Mutations in an antibody Fv directed at human CHCHD7

Target, human coiled-coil-helix-coiled-coil-helix domain-containing protein 7 (CHCHD7): MPSVTQRLRDPDINPCLSESDASTRCLDENNYDRERCSTYFLRYKNCRRFWNSIVMQRRKNGVKPFMPTAAERDEILRAVGNMPY

Starting Fv, heavy and light variable domains: VH: EVQLVESGAEVKKPGSSVKVSCKASGGTFSDYAISWVRQAPGQGPEWMGLIIPIFGIAKYAPKFQGRVTITADDFAGTVYMELSSLRSEDTAMYYCAREDWTKYYYMDVWGKGTTVTVSS VL: QSVLTQPPSVSAAPGQKVTISCSGSSSNIGNNYVSWYQQLPGTAPKLLIYDNNKRPSGIPDRFSGSKSGTSATLGITGLQTGDEANYYCGTWDRSLSTGVVFGGGTKLTVL

Here is the predicted structure of the unmutated complex.
């Protein structure tokens, strides 16, 4: 069974890798001072919420894969217009 | 309401390892960091380290670096702490505790704790 | 040795008040928020005060916290026999690689 760390590095499970990396880089650079990183955490959290809502909608509609592929994710973001996170 | 439950008490021999689990009920770990804190008989709490499951990263206290590993199974809502090369001084009550990883450094929910006894 | 220094014990009669001190440094209390935990006999610690002086839901206002410089203080008024417990301060220590630090604890006896 893949670990949480391995699963979270798969973009077809976690499409928010750049937001995650920005958040963890902030923690490393600031000696884990979470207050200095709150904006990065919020962006990551919003990214996860956005894609989880898409997954829920696709599950309801029977659309597979439930997490959109890389090409589908690009199309969805273009259709939204403004970055949703 | 979120509750944390550690796995059952363990008796171990010196030199072995122990792996304790901490399961969340009534919620998920997505908004939280999980710390492991131990408390030897008659002593104050001692922080061992934490994991932020949504990032999959852990930070360890210097005293435990190299002996402790903290991992998570976000799907199962479970965090694990493994302590290796056990000594009698590792005899203690072991707690998992959570905090909101986007806010401040306080532990708002604690598990009931589990005893690890190291004896020959 | 604990990074944060607390008196080992305090005592007072029911109905009275007590304060518990917690001394640290600029790398911890001086520049970080302080929390306080109550540990009743035979139980896990319970959050009592966070962000120096805030109470979680369910904690009565006879418990109070304050911070000045590198020291923090827990105040308890209207003492009850059920308050007999160990009390710990805790905070983040910004020193390289240290993480969370706790006081050694203060045993409150209600006589």
């Amino acid at each position: 069974m893949p670990s949480v760390t391995q699963r979270l590095r798969d973009p077809d499970i976690n499409p928010c890798l750049s937001e995650s990396d920005a958040s963890t880089r902030c923690l490393d650079e600031n000696n884990y001072d979470r207050e200095r990183c709150s904006t990065y955490f919020l962006r990551y959290k919003n990214c996860r919420r956005f894609w989880n809502s898409i997954v829920m909608q696709r599950r309801k509609n029977g659309v597979k894969p439930f997490m959109p592929t890389a090409a589908e994710r690009d199309e969805i973001l273009r259709a939204v217009g403004n970055m949703p996170y | 309401e979120v509750q944390l439950v550690e796995s059952g008490a363990e008796v171990k021999k010196p030199g072995s390892s122990v792996k304790v689990s901490c399961k969340a009920s009534g919620g998920t770990f997505s908004d939280y960091a999980i710390s492991w804190v131990r408390q030897a008989p008659g002593q104050g709490p001692e922080w061992m380290g934490l994991i932020i499951p949504i990032f999959g990263i852990a930070k360890y206290a210097p005293k435990f670096q190299g002996r402790v590993t903290i991992t998570a199974d976000d799907f199962a809502g479970t965090v694990y702490m493994e302590l290796s090369s056990l000594r009698s001084e590792d005899t203690a009550m072991y707690y998992c505790a959570r905090e909101d990883w986007t806010k401040y450094y306080y532990m708002d929910v604690w598990g009931k704790g589990t005893t690890v006894t190291v004896s020959s | 040795q604990s990074v944060l220094t607390q008196p080992p014990s305090v005592s007072a009669a029911p109905g009275q008040k007590v304060t518990i001190s917690c001394s640290g440094s600029s790398s911890n209390i001086g520049n970080n928020y302080v929390s306080w935990y109550q540990q009743l006999p035979g139980t896990a610690p319970k959050l009592l005060i966070y962000d120096n002086n805030k109470r979680p839901s369910g904690i009565p206002d006879r418990f109070s916290g304050s911070k000045s410089g590198t020291s923090a203080t827990l105040g308890i008024t209207g003492l009850q026999t059920g308050d007999e417990a160990n009390y710990y301060c805790g905070t983040w220590d910004r020193s390289l690689s240290t993480g969370v630090v706790f006081g050694g604890g203060t045993k409150l006896t209600v006589l």

Binder residues carry the prefix H: for the heavy chain or L: for the light chain, and target residues have no prefix. Numbering runs sequentially along each chain and follows no antibody scheme. All structures and binding changes come from a computational model that assesses predicted interfaces, and none is measured.

The site has a helical face bearing Phe41 and Tyr44, with basic Lys45 and Arg48 nearby, and a largely polar stretch from Asn31 to Glu35. In the starting design, H:Ile54, H:Phe55, H:Trp101 and H:Thr102 cover the helical face. H:Lys59 and L:Trp92 rest against Tyr32, while salt bridges join H:Glu99 to Arg34 and L:Arg94 to Asp33. Each design is made from and compared with the template, the best design so far.

Design 1. The mutations are H:glycine 56 to histidine and H:tyrosine 105 to tryptophan. Predicted affinity decreases. In the template, the H:Gly56 backbone hydrogen bonds to Thr5, and H:Tyr105 bonds to Asp33 and the backbones of Tyr32 and Arg34. The mutant cannot be placed reliably, so its contacts are unknown. Tryptophan lacks the tyrosine hydroxyl and histidine restricts the backbone more than glycine, so either could be responsible.

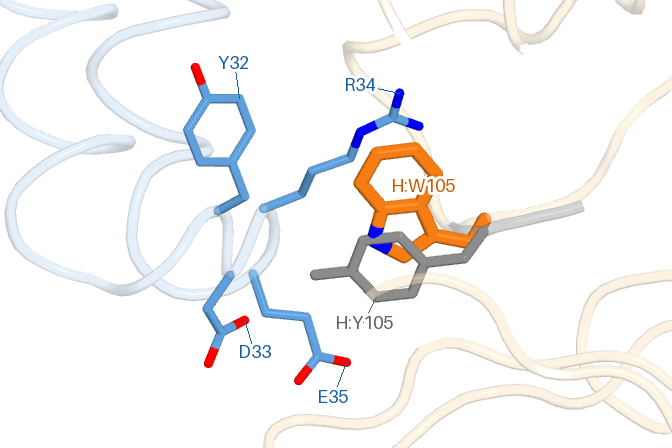
H:tyrosine 105 to tryptophan, with the old side chain in gray, the new one in orange, and target Tyr32, Asp33, Arg34 and Glu35 in blue. Each close-up shows one of several predicted models, with close polar atoms joined by dashes; the text follows the consensus of the predictions, so the two can differ.

Design 2. L:leucine 96 to histidine is made alone, and the design is predicted to bind worse. This CDR-L3 leucine only grazes Asn31, and the model finds no dependable arrangement for the mutant complex. So faint a contact does not explain the loss. The starting design remains the template.

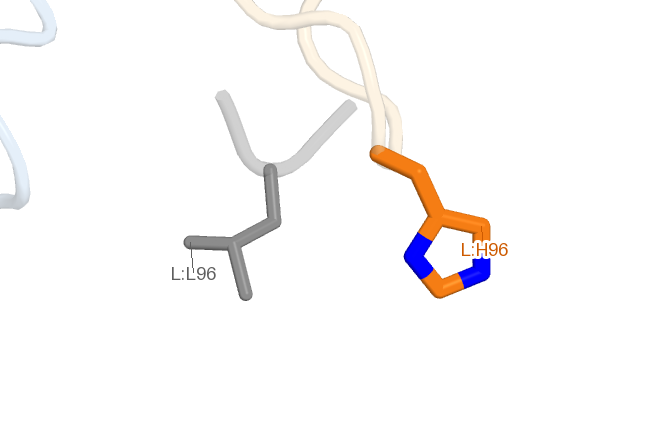
L:leucine 96 to histidine, with the old binder overlaid on the new pose and no target residue near enough to draw.

Design 3. This design combines H:isoleucine 57 to lysine, H:threonine 102 to glutamate, L:serine 95 to lysine and L:threonine 98 to alanine. It is expected to be a stronger binder and becomes the template. In CDR-H2, where H:Ile57 hardly reaches the target, H:Lys57 lies against Thr24 and Tyr32 and forms a salt bridge with Asp28. In CDR-H3, H:Glu102 keeps the Phe41 contact and pairs with Lys45. The H:Ala58 backbone also gains a hydrogen bond to Tyr32. Both new light-chain residues merely brush Asn31, and the backbone bonds to it from L:Arg94 and L:Ser95 disappear. Closer heavy-chain packing and complementary charges plausibly explain the gain, although no mutation is isolated.

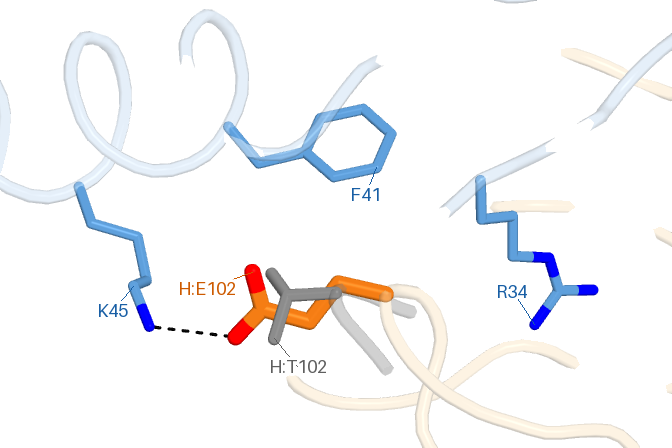
H:threonine 102 to glutamate, with target Arg34, Phe41 and Lys45.

Design 4. The single mutation H:tryptophan 101 to isoleucine is predicted to destabilize the complex. The CDR-H3 tryptophan sits against Phe41 and makes a backbone hydrogen bond to Arg34, whereas isoleucine scarcely meets either. New polar contacts from H:Ser30 to Arg48 and H:Asp31 to Lys45 do not compensate. A broad aromatic ring appears to fill this space better than a short, branched side chain.

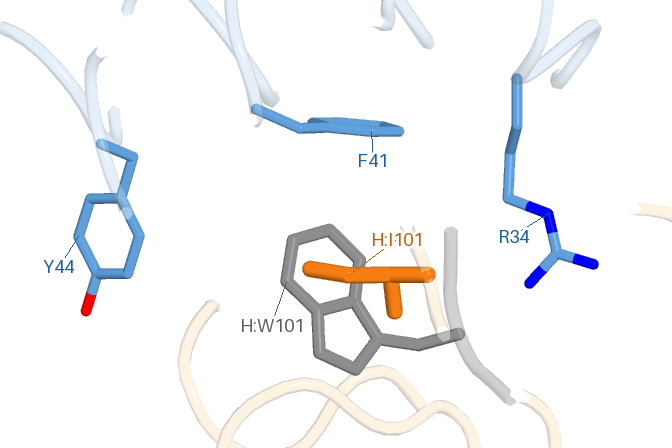
H:tryptophan 101 to isoleucine, with target Arg34, Phe41 and Tyr44.

Design 5. With H:serine 30 to tyrosine, predicted affinity is essentially unchanged. The CDR-H1 serine has no persistent contact, and the larger tyrosine only skims Arg48. Added bulk at this edge seems to offer little, and the template is kept.

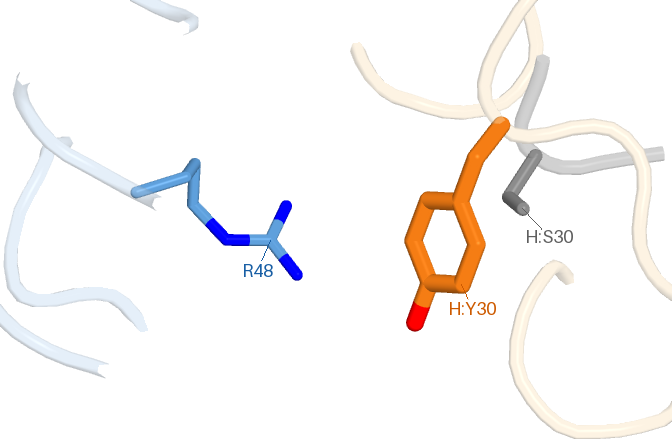
H:serine 30 to tyrosine, with target Arg48.

Design 6. H:leucine 50 to methionine leaves predicted binding about the same. Both flexible methionine and branched leucine make only glancing contact with Tyr32 and Arg34 from this CDR-H2 position. Changes elsewhere may cancel: H:Asp31 gains a salt bridge to Lys45, for example, while H:Ala58 loses its bond to Tyr32. Design 3 remains the template.

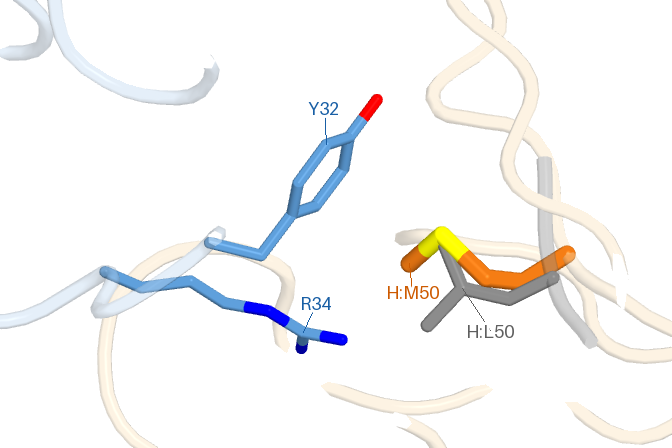
H:leucine 50 to methionine, with target Tyr32 and Arg34.

Design 7. H:leucine 50 to methionine now accompanies H:lysine 57 to threonine and H:glutamate 102 to serine. Predicted affinity increases, and all three are carried forward. H:Thr57 gives up the Asp28 salt bridge but stays against Thr24 and Tyr32 and hydrogen bonds to the latter. H:Ser102 retains Phe41 and replaces the Lys45 salt bridge with a hydrogen bond. H:Met50 now presses on Tyr32, H:Trp101 reaches Tyr44, and the H:Lys103 backbone bonds to Arg34. Small hydroxyl side chains may let the loops settle more snugly than long charged ones. Since methionine alone is neutral, any benefit from it presumably depends on the other mutations.

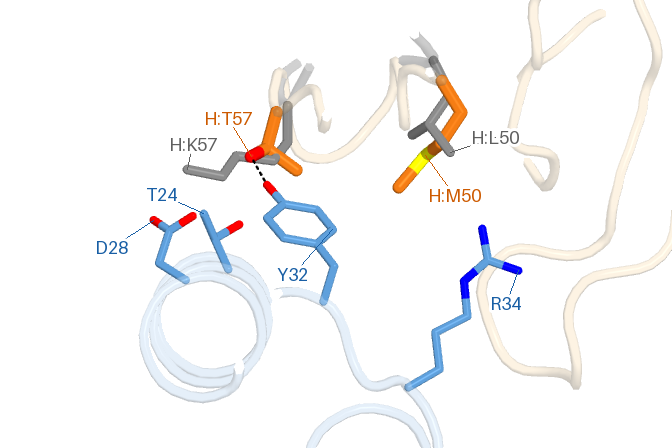
H:lysine 57 to threonine and H:leucine 50 to methionine, with target Thr24, Asp28, Tyr32 and Arg34.

Design 8. The mutations are H:aspartate 31 to glutamate, H:proline 62 to glutamine and H:serine 102 to alanine. By the model, this design is less likely to bind. H:Glu31 keeps the charge of aspartate but loses its salt bridge to Arg48. H:Ala102 still meets Phe41 but has no hydroxyl to offer Lys45, and the bond from H:Lys103 to Arg34 also goes. Neither H:Pro62 nor H:Gln62, in the framework, has a steady contact, so the lost polar interactions are the likelier cause.

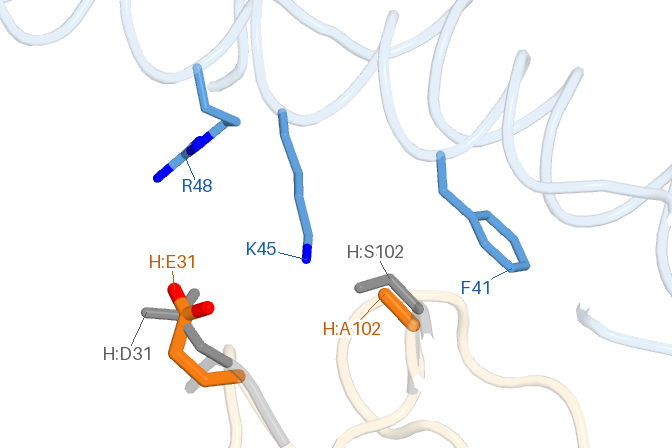
H:serine 102 to alanine and H:aspartate 31 to glutamate, with target Phe41, Lys45 and Arg48.

Design 9. This design carries H:threonine 57 to valine, H:lysine 103 to serine, L:tryptophan 92 to leucine and L:leucine 96 to histidine. It is expected to be a far weaker binder, and its placement is too uncertain to assign contacts. In the template, H:Thr57 and L:Trp92 both engage Tyr32, while the H:Lys103 and L:Leu96 backbones bond to Arg34 and Asn31, respectively. Removing a hydroxyl and an aromatic ring beside Tyr32 could be costly, but the histidine is already unfavorable alone in design 2.

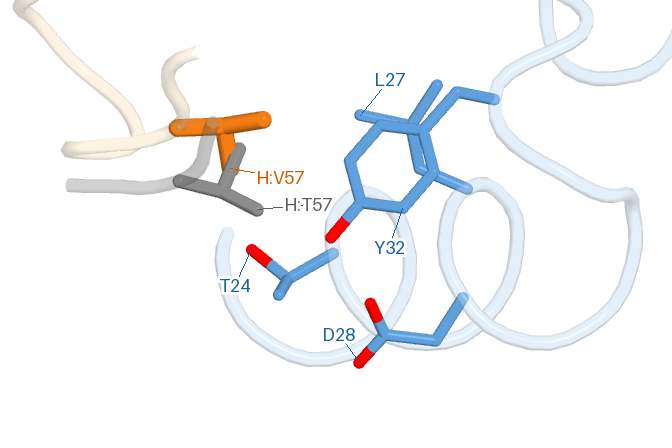
H:threonine 57 to valine, with target Thr24, Leu27, Asp28 and Tyr32.

Design 10. H:aspartate 31 to alanine, H:serine 102 to methionine, H:lysine 103 to glutamine and L:alanine 98 to threonine are made together. Predicted affinity decreases sharply, and no trustworthy pose emerges. H:Ala31 cannot reproduce the salt bridge to Arg48, and H:Met102 puts a long nonpolar group where a hydroxyl bonds to Lys45. These are plausible causes, but effects on the H:Lys103 bond to Arg34 or the faint L:Ala98 contact with Asn31 cannot be excluded. Design 7 remains the template.

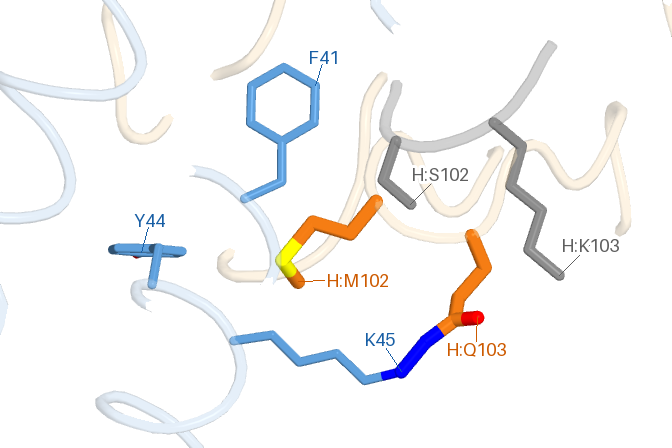
H:serine 102 to methionine and H:lysine 103 to glutamine, with target Phe41, Tyr44 and Lys45.

Design 11. The mutations are H:serine 30 to glutamate, H:proline 62 to glutamine, H:tyrosine 106 to phenylalanine and L:lysine 95 to serine. The design is predicted to bind slightly better and becomes the template. Where serine only approaches Arg48, H:Glu30 forms a salt bridge, supplying a charge that the tyrosine in design 5 lacks. The other three positions have little or no target contact before or after. Elsewhere, framework H:Asp74 gains contact with Leu8, and H:Tyr104 loses a hydrogen bond to Glu35. The new charge pair may contribute to the small gain, but it is not tested alone.

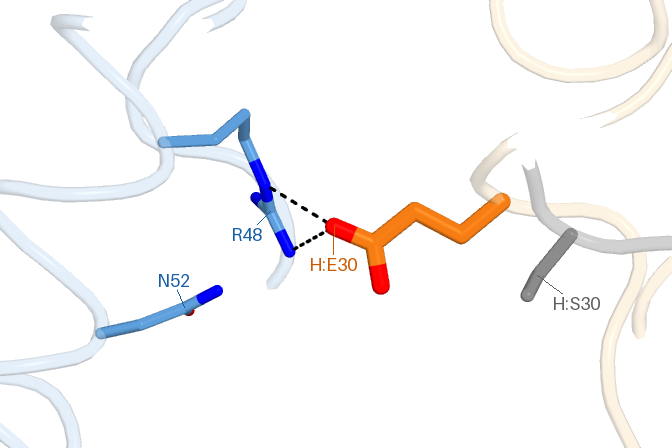
H:serine 30 to glutamate, with target Arg48 and Asn52.

Design 12. H:glutamate 30 to serine, H:glutamate 99 to aspartate and H:tyrosine 104 to tryptophan are together predicted to destabilize the complex greatly. H:Ser30 reaches Arg48 through a backbone hydrogen bond in place of the salt bridge. However, H:Asp99 still pairs with Arg34, and H:Trp104 still lies against Glu35. H:Thr57 leaves Thr24 and H:Asp74 leaves Arg7 and Leu8, while other aspartates pick up Arg7 and Arg48. This suggests a shifted fit, but the contacts do not account for so large a loss.

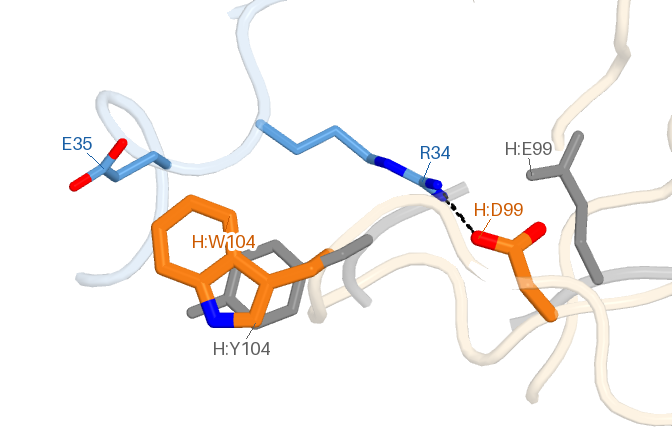
H:tyrosine 104 to tryptophan and H:glutamate 99 to aspartate, with target Arg34 and Glu35.

Design 13. This design combines H:isoleucine 54 to histidine, H:threonine 57 to asparagine and H:tryptophan 101 to tyrosine. It is predicted to bind worse, despite new hydrogen bonds from H:His54 to Tyr44 and H:Asn57 to Asp28. H:Tyr101 keeps the tryptophan's contacts with Arg34, Phe41 and Lys45 but misses Tyr44, and H:Met50 comes away from Tyr32. Polar groups must shed water to pair at an interface, so the added bonds may not repay the lost packing.

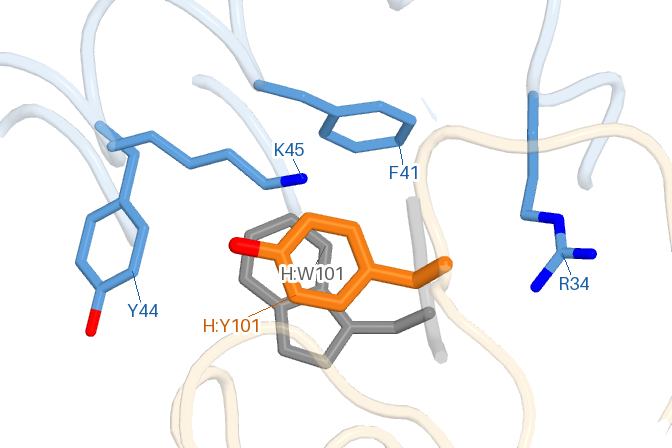
H:tryptophan 101 to tyrosine, with target Arg34, Phe41, Tyr44 and Lys45.

Design 14. The mutations are H:glutamate 30 to aspartate, H:phenylalanine 106 to tyrosine and L:serine 97 to asparagine. Predicted affinity probably decreases, and the template is kept. Aspartate is one methylene shorter than glutamate, and the Arg48 salt bridge is lost. The other two positions have no lasting target contact in either form, so insufficient reach is a reasonable but unproven explanation.

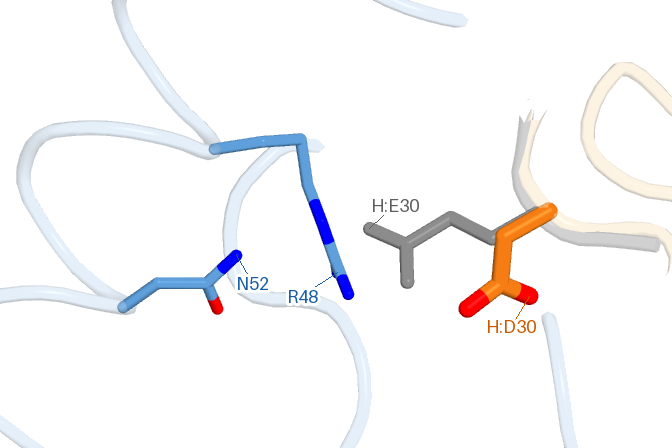
H:glutamate 30 to aspartate, with target Arg48 and Asn52.

Design 11 is the best overall. It is predicted to bind far better than the starting Fv, with moderate confidence in the modelled interface. It differs from the start at H:Glu30, H:Met50, H:Thr57, H:Gln62, H:Ser102, H:Phe106 and L:Ala98.

Final sequence: VH: EVQLVESGAEVKKPGSSVKVSCKASGGTFEDYAISWVRQAPGQGPEWMGMIIPIFGTAKYAQKFQGRVTITADDFAGTVYMELSSLRSEDTAMYYCAREDWSKYYFMDVWGKGTTVTVSS VL: QSVLTQPPSVSAAPGQKVTISCSGSSSNIGNNYVSWYQQLPGTAPKLLIYDNNKRPSGIPDRFSGSKSGTSATLGITGLQTGDEANYYCGTWDRSLSAGVVFGGGTKLTVL

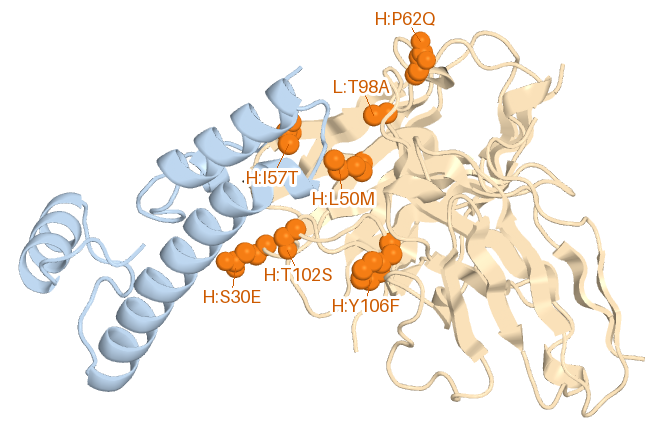
The whole final complex, with the target in pale blue, the binder in pale orange, and side chains that differ from the start as orange spheres.

On the helical face, the predictions favor nonpolar and aromatic cover for Phe41 and Tyr44, supplied by H:Ile54, H:Phe55 and H:Trp101. Beside it, they favor a small hydroxyl facing Lys45, as in H:Ser102, and more tentatively an acid long enough to reach Arg48, as in H:Glu30.

Along the polar stretch, the favored design surrounds Tyr32 with H:Met50, H:Lys59, aromatic L:Trp92 and the compact, hydrogen-bonding H:Thr57. It holds Arg34 with acidic H:Glu99, H:Tyr105 and the CDR-H3 backbone, and meets Asp33 and Glu35 with basic L:Arg94.

The clearest substitutions to avoid, each tested alone, are isoleucine for H:Trp101 and histidine for L:Leu96. Combined mutations also argue against nonpolar replacements for H:Thr57 or H:Ser102, and against tryptophan in place of H:Tyr104 or H:Tyr105. Extra salt bridges and hydrogen bonds do not reliably raise predicted affinity, and appear most useful when the packing around Tyr32, Phe41 and Tyr44 is preserved.